# Nanobody edits against a Polaromonas BON domain

The target is a BON domain-containing protein from Polaromonas.

Target sequence: MPHGSAKQLEEEIAAATDHVLEWIVGIPRRQVQYSINNGWVTLTGRVGLHYKRLHAQEVVAKISGVKGVTNLIDVQPDKAVLS

Starting nanobody, numbered sequentially along the chain: QVQLQESGGGLVMTGGSLRLSCAVSGRTSSVKTIAWFRQAPGKEREFVSGMRWSGDRTYSADSVKDRFTISRDKTKNTVYLQMNSLKPEDTAVYYCAASNWYFIGGELEESDFTYWGQGTQVTVSS

Predicted structure:
Amino acid sequence: MPHGSAKQLEEEIAAATDHVLEWIVGIPRRQVQYSINNGWVTLTGRVGLHYKRLHAQEVVAKISGVKGVTNLIDVQPDKAVLS
Amino acid sequence: QVQLQESGGGLVMTGGSLRLSCAVSGRTSSVKTIAWFRQAPGKEREFVSGMRWSGDRTYSADSVKDRFTISRDKTKNTVYLQMNSLKPEDTAVYYCAASNWYFIGGELEESDFTYWGQGTQVTVSS
Repeated sequence: MPHGSAKQLEEEIAAATDHVLEWIVGIPRRQVQYSINNGWVTLTGRVGLHYKRLHAQEVVAKISGVKGVTNLIDVQPDKAVLS
Repeated sequence: QVQLQESGGGLVMTGGSLRLSCAVSGRTSSVKTIAWFRQAPGKEREFVSGMRWSGDRTYSADSVKDRFTISRDKTKNTVYLQMNSLKPEDTAVYYCAASNWYFIGGELEESDFTYWGQGTQVTVSS
């Protein structure tokens, strides 16, 4: 039996995604958002450090019910300091 | 396609209340977040309140968070904005908008939303 429903599973994935992005990876609000389509999570937004982009994909991919991750997060390091 | 239709606007005295409705139709399975924005004459459209379609998260502009409450009726695909303690500054055209993205928090922005209603006028008199 396919229950909870597909809608309920997506809601569980969304709650877990919020948790891992906000608390585990430490992405501040408004920097990253996502969509979910049949267990595929697409990440978009911006982070300042490359490891946060990679870590976000890694932890989201481990969420129960996630079939894959498309990572469109842009990395925008602070280049003014380095020049 | 997602179609949004606002209703419930009108004239109300300062301190009064109104409830706005937003009927959502079309491909409602693609709607993940819905929100209210408003635009006063001569001003840019600004975020008011929003919620996940699932109902488990809400978002609110600080200026209204103690006075406005967003909710939905899952059986009717309808979202409501309960506006209490209205002030003349709340006078605006109120818009319903929908997005297929999930947002973690904060005040949402006009550019985050793809589908828009035509708006309903709210006028708060002294």

All structures here are computed models, and every verdict on binding is a prediction drawn from them rather than a measurement.

## The target's helical face and neighboring strand

True or false: compared with the starting nanobody, Ser54Arg/Asp56Gly changes predicted binding very little. False; it improves. In the binder's CDR2, Ser54 only grazes the target's helical Glu11, whereas Arg54 packs against it and forms a salt bridge. Position 56 has no lasting contact either way. The binder's Ser29 also gains a backbone hydrogen bond to target Lys7, though binder Lys32 now lies near that like charge. The new bridge plausibly helps, but the edits arrive together. This mutant becomes the reference, the best design so far, on which further edits are made.

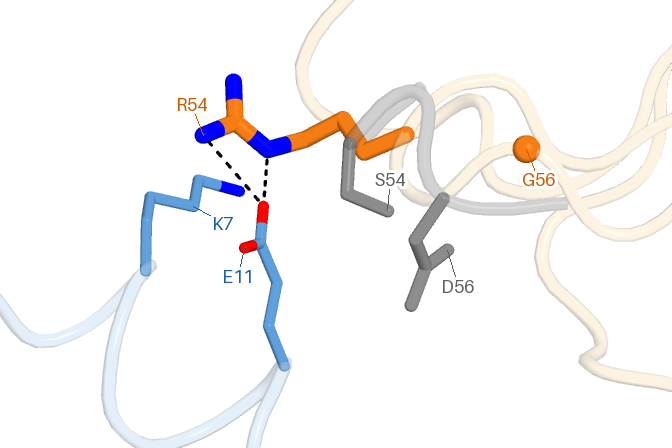
Ser54Arg/Asp56Gly near target Lys7 and Glu11, with old side chains gray, new ones orange and target residues blue. Dashes in these pictures mark polar contacts in a single prediction; the text follows the consensus of the predictions, so the two can differ.

Is the binder predicted to attach better after Tyr102Pro? No, far less well. Tyr102, in CDR3, hydrogen-bonds to target Glu10, packs against Glu10, Ala14, Tyr34 and Ile36, and pairs backbone to backbone with Tyr34 on the strand. The mutant cannot be placed reliably on the target. Proline lacks both the aromatic ring and a backbone NH, so it probably undermines packing and pairing at once.

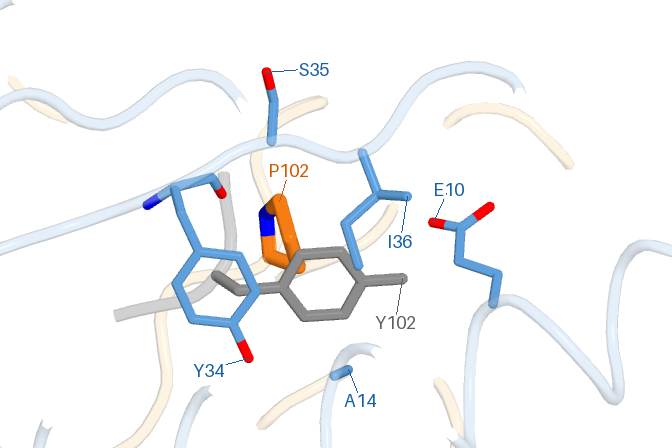
Tyr102Pro laid onto the reference pose, with target Glu10, Ala14, Tyr34, Ser35 and Ile36.

Does the Arg54Asn mutant bind less or more avidly than the reference? Less avidly, the model predicts. Asn54 still packs on target Glu11, but a neutral hydrogen bond replaces the salt bridge. Binder Ser29 loses its bond to Lys7, while binder Asp112 gains a bridge to target Arg30. The result suggests that positive charge at 54 is useful.

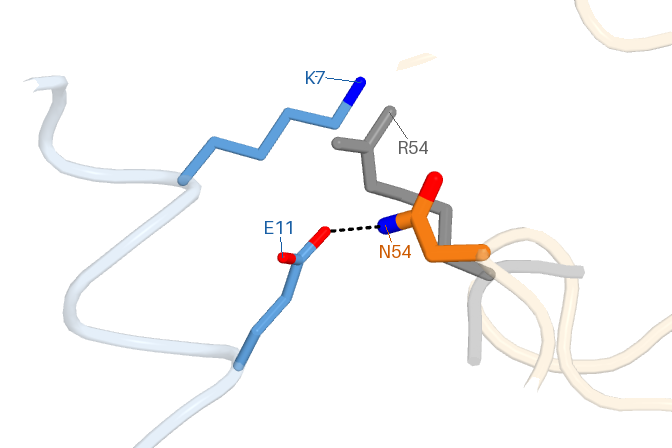
Arg54Asn beside target Lys7 and Glu11.

True or false: Arg52Gln/Tyr102Pro leaves predicted binding much as it is. False; it deteriorates sharply. The reference's CDR2 Arg52 bridges to target Asp18 and hydrogen-bonds to Tyr34, but this mutant has no dependable modeled position. Tyr102Pro does that by itself, so the effect of glutamine remains unknown.

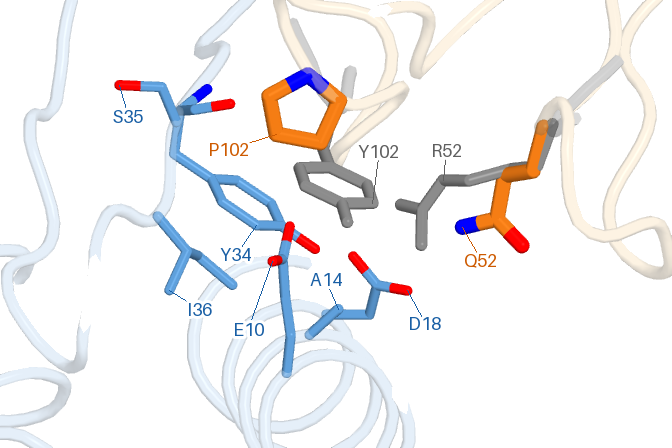
Arg52Gln/Tyr102Pro laid onto the reference pose, with target Glu10, Ala14, Asp18 and Tyr34 to Ile36.

Can you say whether Lys32Arg makes the binder attach better? Yes, it is predicted to. This CDR1 position keeps its salt bridge to target Glu10 and no longer crowds the positive Lys7, although binder Ser29 loses its hydrogen bond there. Arginine may reach the acid with less repulsion. This mutant is the new reference.

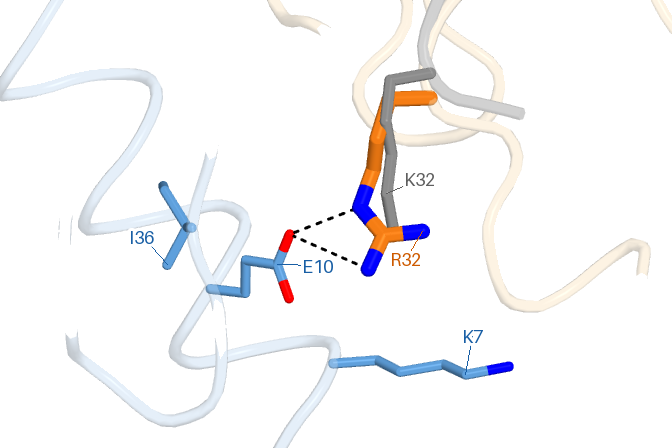
Lys32Arg with target Lys7, Glu10 and Ile36.

## Between helix, strand and loop

Will Ile104Val bind less or more avidly than the reference? About equally, by prediction. In CDR3, Ile104 packs on target Leu21, Glu22 and Val32. Valine keeps all three, adding packing on Tyr34 and a backbone hydrogen bond with Val32. Either branched, nonpolar side chain seems to fit, and the reference keeps isoleucine.

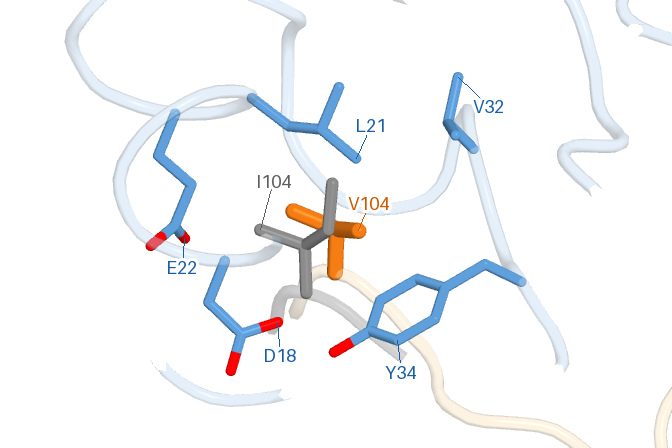
Ile104Val among target Asp18, Leu21, Glu22, Val32 and Tyr34.

True or false: Arg52Lys makes little difference to modeled binding. False; it deteriorates. Lysine keeps the bridge to target Asp18 but loses the hydrogen bond to Tyr34. Nearby, binder Arg54 switches its bridge from Glu11 to Glu10, and binder Arg57 stops packing on Asp18. Charge alone appears insufficient, perhaps because arginine's broad tip can serve two partners.

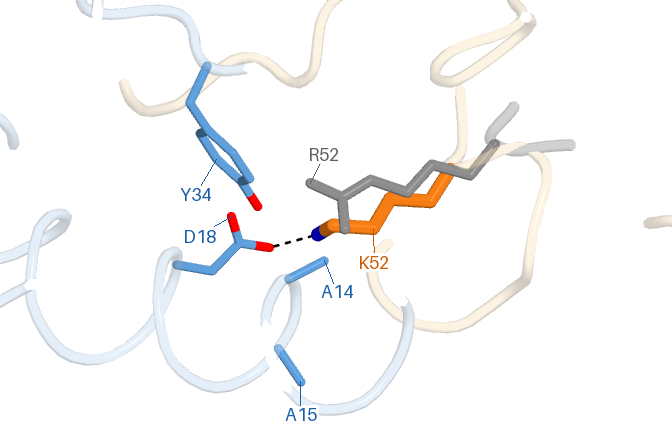
Arg52Lys with target Ala14, Ala15, Asp18 and Tyr34.

With Arg32 now in the reference, does Tyr102Pro improve attachment? No, predicted attachment is far poorer. Again no trustworthy pose emerges, so Arg32 apparently cannot make up for the tyrosine's hold on the target's helix and strand.

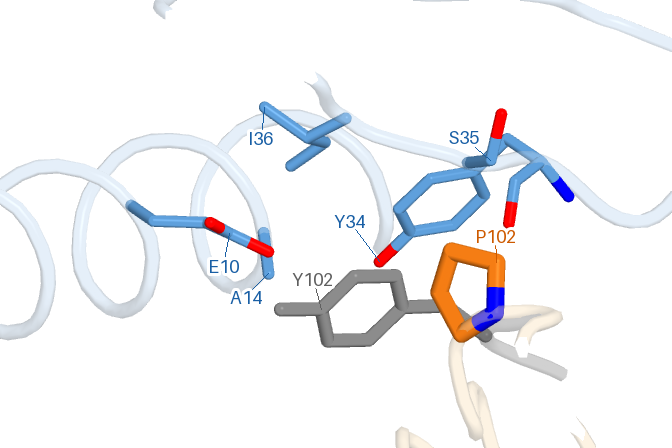
Tyr102Pro laid onto the reference pose, beside target Glu10, Ala14 and Tyr34 to Ile36.

Is Glu109Arg less or more avid than the reference? It is predicted to be about as avid. This CDR3 edit gives up a salt bridge with target Arg30 and puts a positive charge near target Arg46, while binder Asp112 gains a hydrogen bond to Gln33. The contacts do not explain why the reversal costs so little. Glu109 stays.

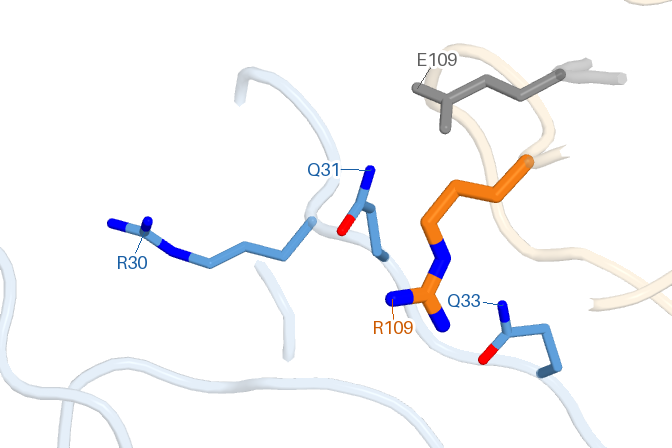
Glu109Arg near target Arg30, Gln31 and Gln33.

True or false: Ile104Lys hardly alters predicted binding. False; it deteriorates greatly. Lysine still touches target Leu21 but leaves Glu22 and Val32, hydrogen-bonding instead to the backbone of Ile27 and Pro28. Binder Arg57 also loses its bridge to Glu22. A long, charged side chain seems ill suited to this largely nonpolar spot.

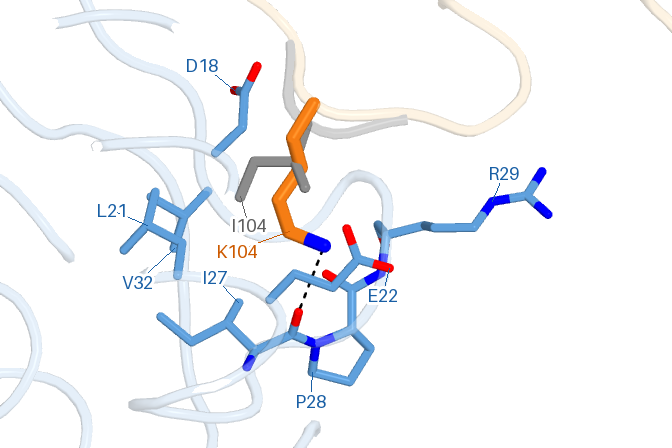
Ile104Lys with target Asp18, Leu21, Glu22, Ile27, Pro28, Arg29 and Val32.

## The target's strands and acidic residues

Does the binder attach better after Trp101Thr/Tyr102Val? No, it is expected to attach far less well. The reference's Trp101 lies across target Gln33, Tyr34, Ser35 and Thr44, next to Tyr102. With both rings replaced by small side chains, the model finds no convincing pose. Lost packing is a likely cause, though the blame cannot be divided between the edits.

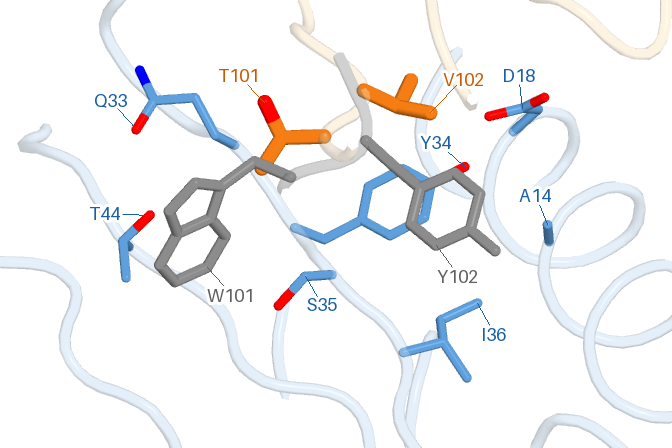
Trp101Thr/Tyr102Val with target Ala14, Asp18, Gln33 to Ile36 and Thr44.

Would Arg52Asp bind less or more avidly? Less avidly, in the prediction. Aspartate holds no stable contact, giving up both target Asp18 and Tyr34. Binder Arg57 takes over the hydrogen bond to Tyr34 and binder Arg54 bridges to Glu10, but this apparently does not compensate. An acid is a poor match for the target's acidic face.

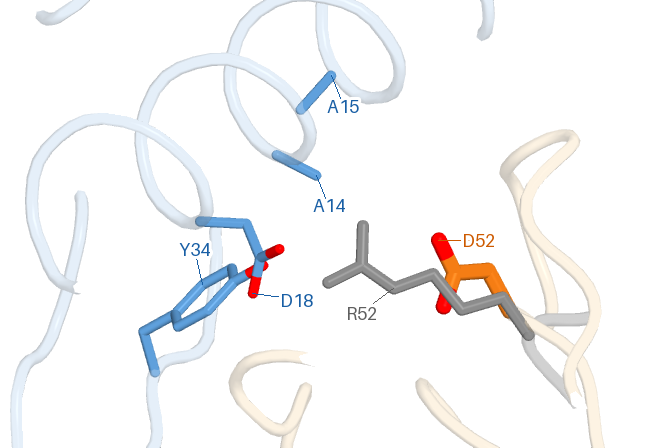
Arg52Asp with target Ala14, Ala15, Asp18 and Tyr34.

True or false: Arg32His changes computed binding very little. False; it weakens. Histidine only brushes target Glu10 and Ile36, and the salt bridge is gone. Shorter and mostly uncharged, it probably cannot engage Glu10 as arginine or lysine does.

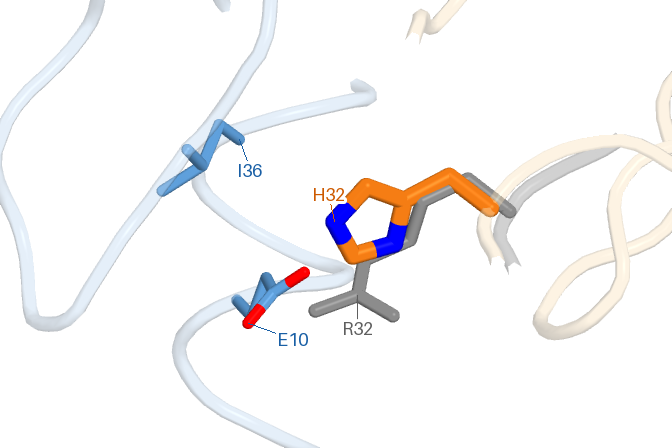
Arg32His beside target Glu10 and Ile36.

Can you tell whether Arg54Lys/Ile104Tyr attaches better than the reference? No, it is predicted to attach far less well. Lys54 packs on target Glu11 without a salt bridge. Tyr104 keeps Leu21 and Glu22 but leaves Val32 for Ile27 and Arg29, hydrogen-bonding to the Ile27 backbone. The lost bridge, the bulky ring or both could be responsible.

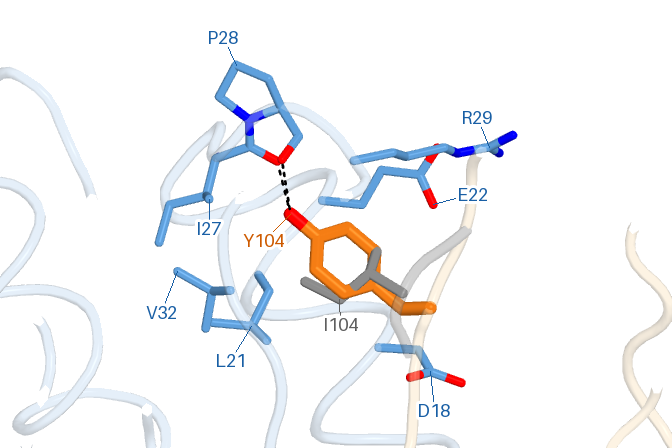
Ile104Tyr with target Asp18, Leu21, Glu22, Ile27, Pro28, Arg29 and Val32.

Is the Tyr102Trp mutant less or more avid than the reference? Far less avid, the model says. Tryptophan retains the packing partners and the backbone pairing with target Tyr34, but loses the hydrogen bond to Glu10. The tyrosine hydroxyl may be important, or the larger ring may fit awkwardly. Being aromatic is evidently not enough.

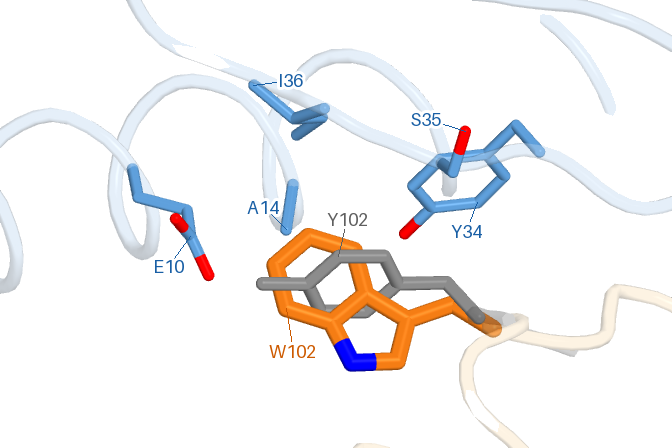
Tyr102Trp with target Glu10, Ala14, Tyr34, Ser35 and Ile36.

## The target's arginine loop and strand edge

True or false: Arg32Lys/Gly105Asp has little effect on predicted binding. False; it deteriorates sharply. Lys32 keeps the bridge to target Glu10. In CDR3, Gly105 just skims target Arg29 and Arg30, whereas aspartate packs on both, bridges to Arg29 and hydrogen-bonds to the Arg30 backbone. These added contacts do not explain the drop. Lysine at 32 has already fared less well than arginine, and losing glycine's flexibility may add to the cost.

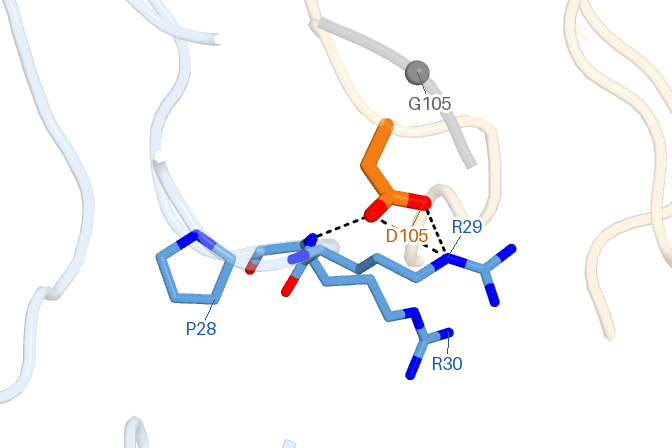
Gly105Asp beside target Pro28, Arg29 and Arg30.

Does the binder attach better after Asp112Asn? Yes, it is predicted to attach better. In CDR3, Asp112 has no lasting target contact and Asn112 only grazes Gln33, while binder Ile104 gains packing on target Arg29. Such small changes do not clearly explain the gain, though removing the charge may let CDR3 settle differently. This mutant becomes the reference.

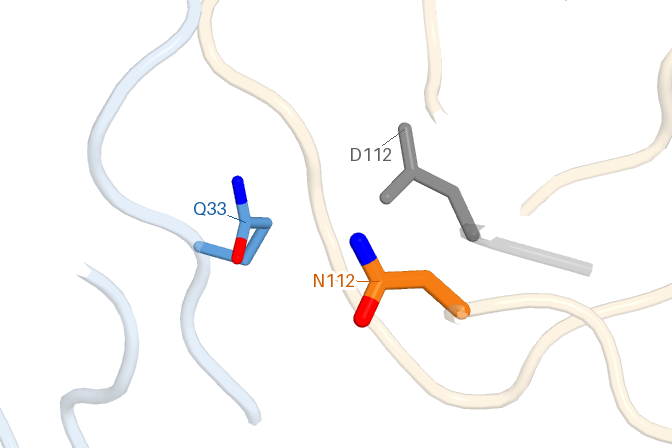
Asp112Asn beside target Gln33.

## The whole interface

The best design overall carries Lys32Arg/Ser54Arg/Asp56Gly/Asp112Asn. It is predicted to bind far better than the starting nanobody, with a confidently modeled interface.

Final sequence: QVQLQESGGGLVMTGGSLRLSCAVSGRTSSVRTIAWFRQAPGKEREFVSGMRWRGGRTYSADSVKDRFTISRDKTKNTVYLQMNSLKPEDTAVYYCAASNWYFIGGELEESNFTYWGQGTQVTVSS

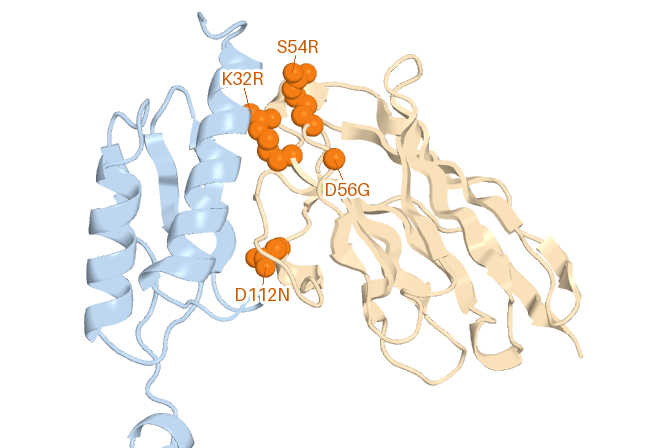
The final complex, with the target pale blue, the binder pale orange and side chains that differ from the start as orange spheres.

The predictions favor a row of binder arginines along the target's acidic helical face: Arg32 to Glu10, Arg54 to Glu11, Arg52 to Asp18 and the strand's Tyr34, and Arg57, never edited, to Asp18 and Glu22. Even lysine does less well at 32 and 52.

In CDR3, they favor tyrosine specifically at 102, reaching target Glu10 while pairing with the strand, and a compact, branched, nonpolar residue at 104 against target Leu21 and Glu22. Binder Trp101 and Phe103 cover the strand surface, though neither is tested alone. Asparagine is preferred to aspartate at 112, while 109 tolerates either charge.

They argue against proline or tryptophan at 102, lysine at 104, aspartate at 52, histidine at 32 and asparagine at 54. Tyrosine at 104 and aspartate at 105 are suspect, but appear only in paired edits, where their new contacts accompany much weaker predicted binding.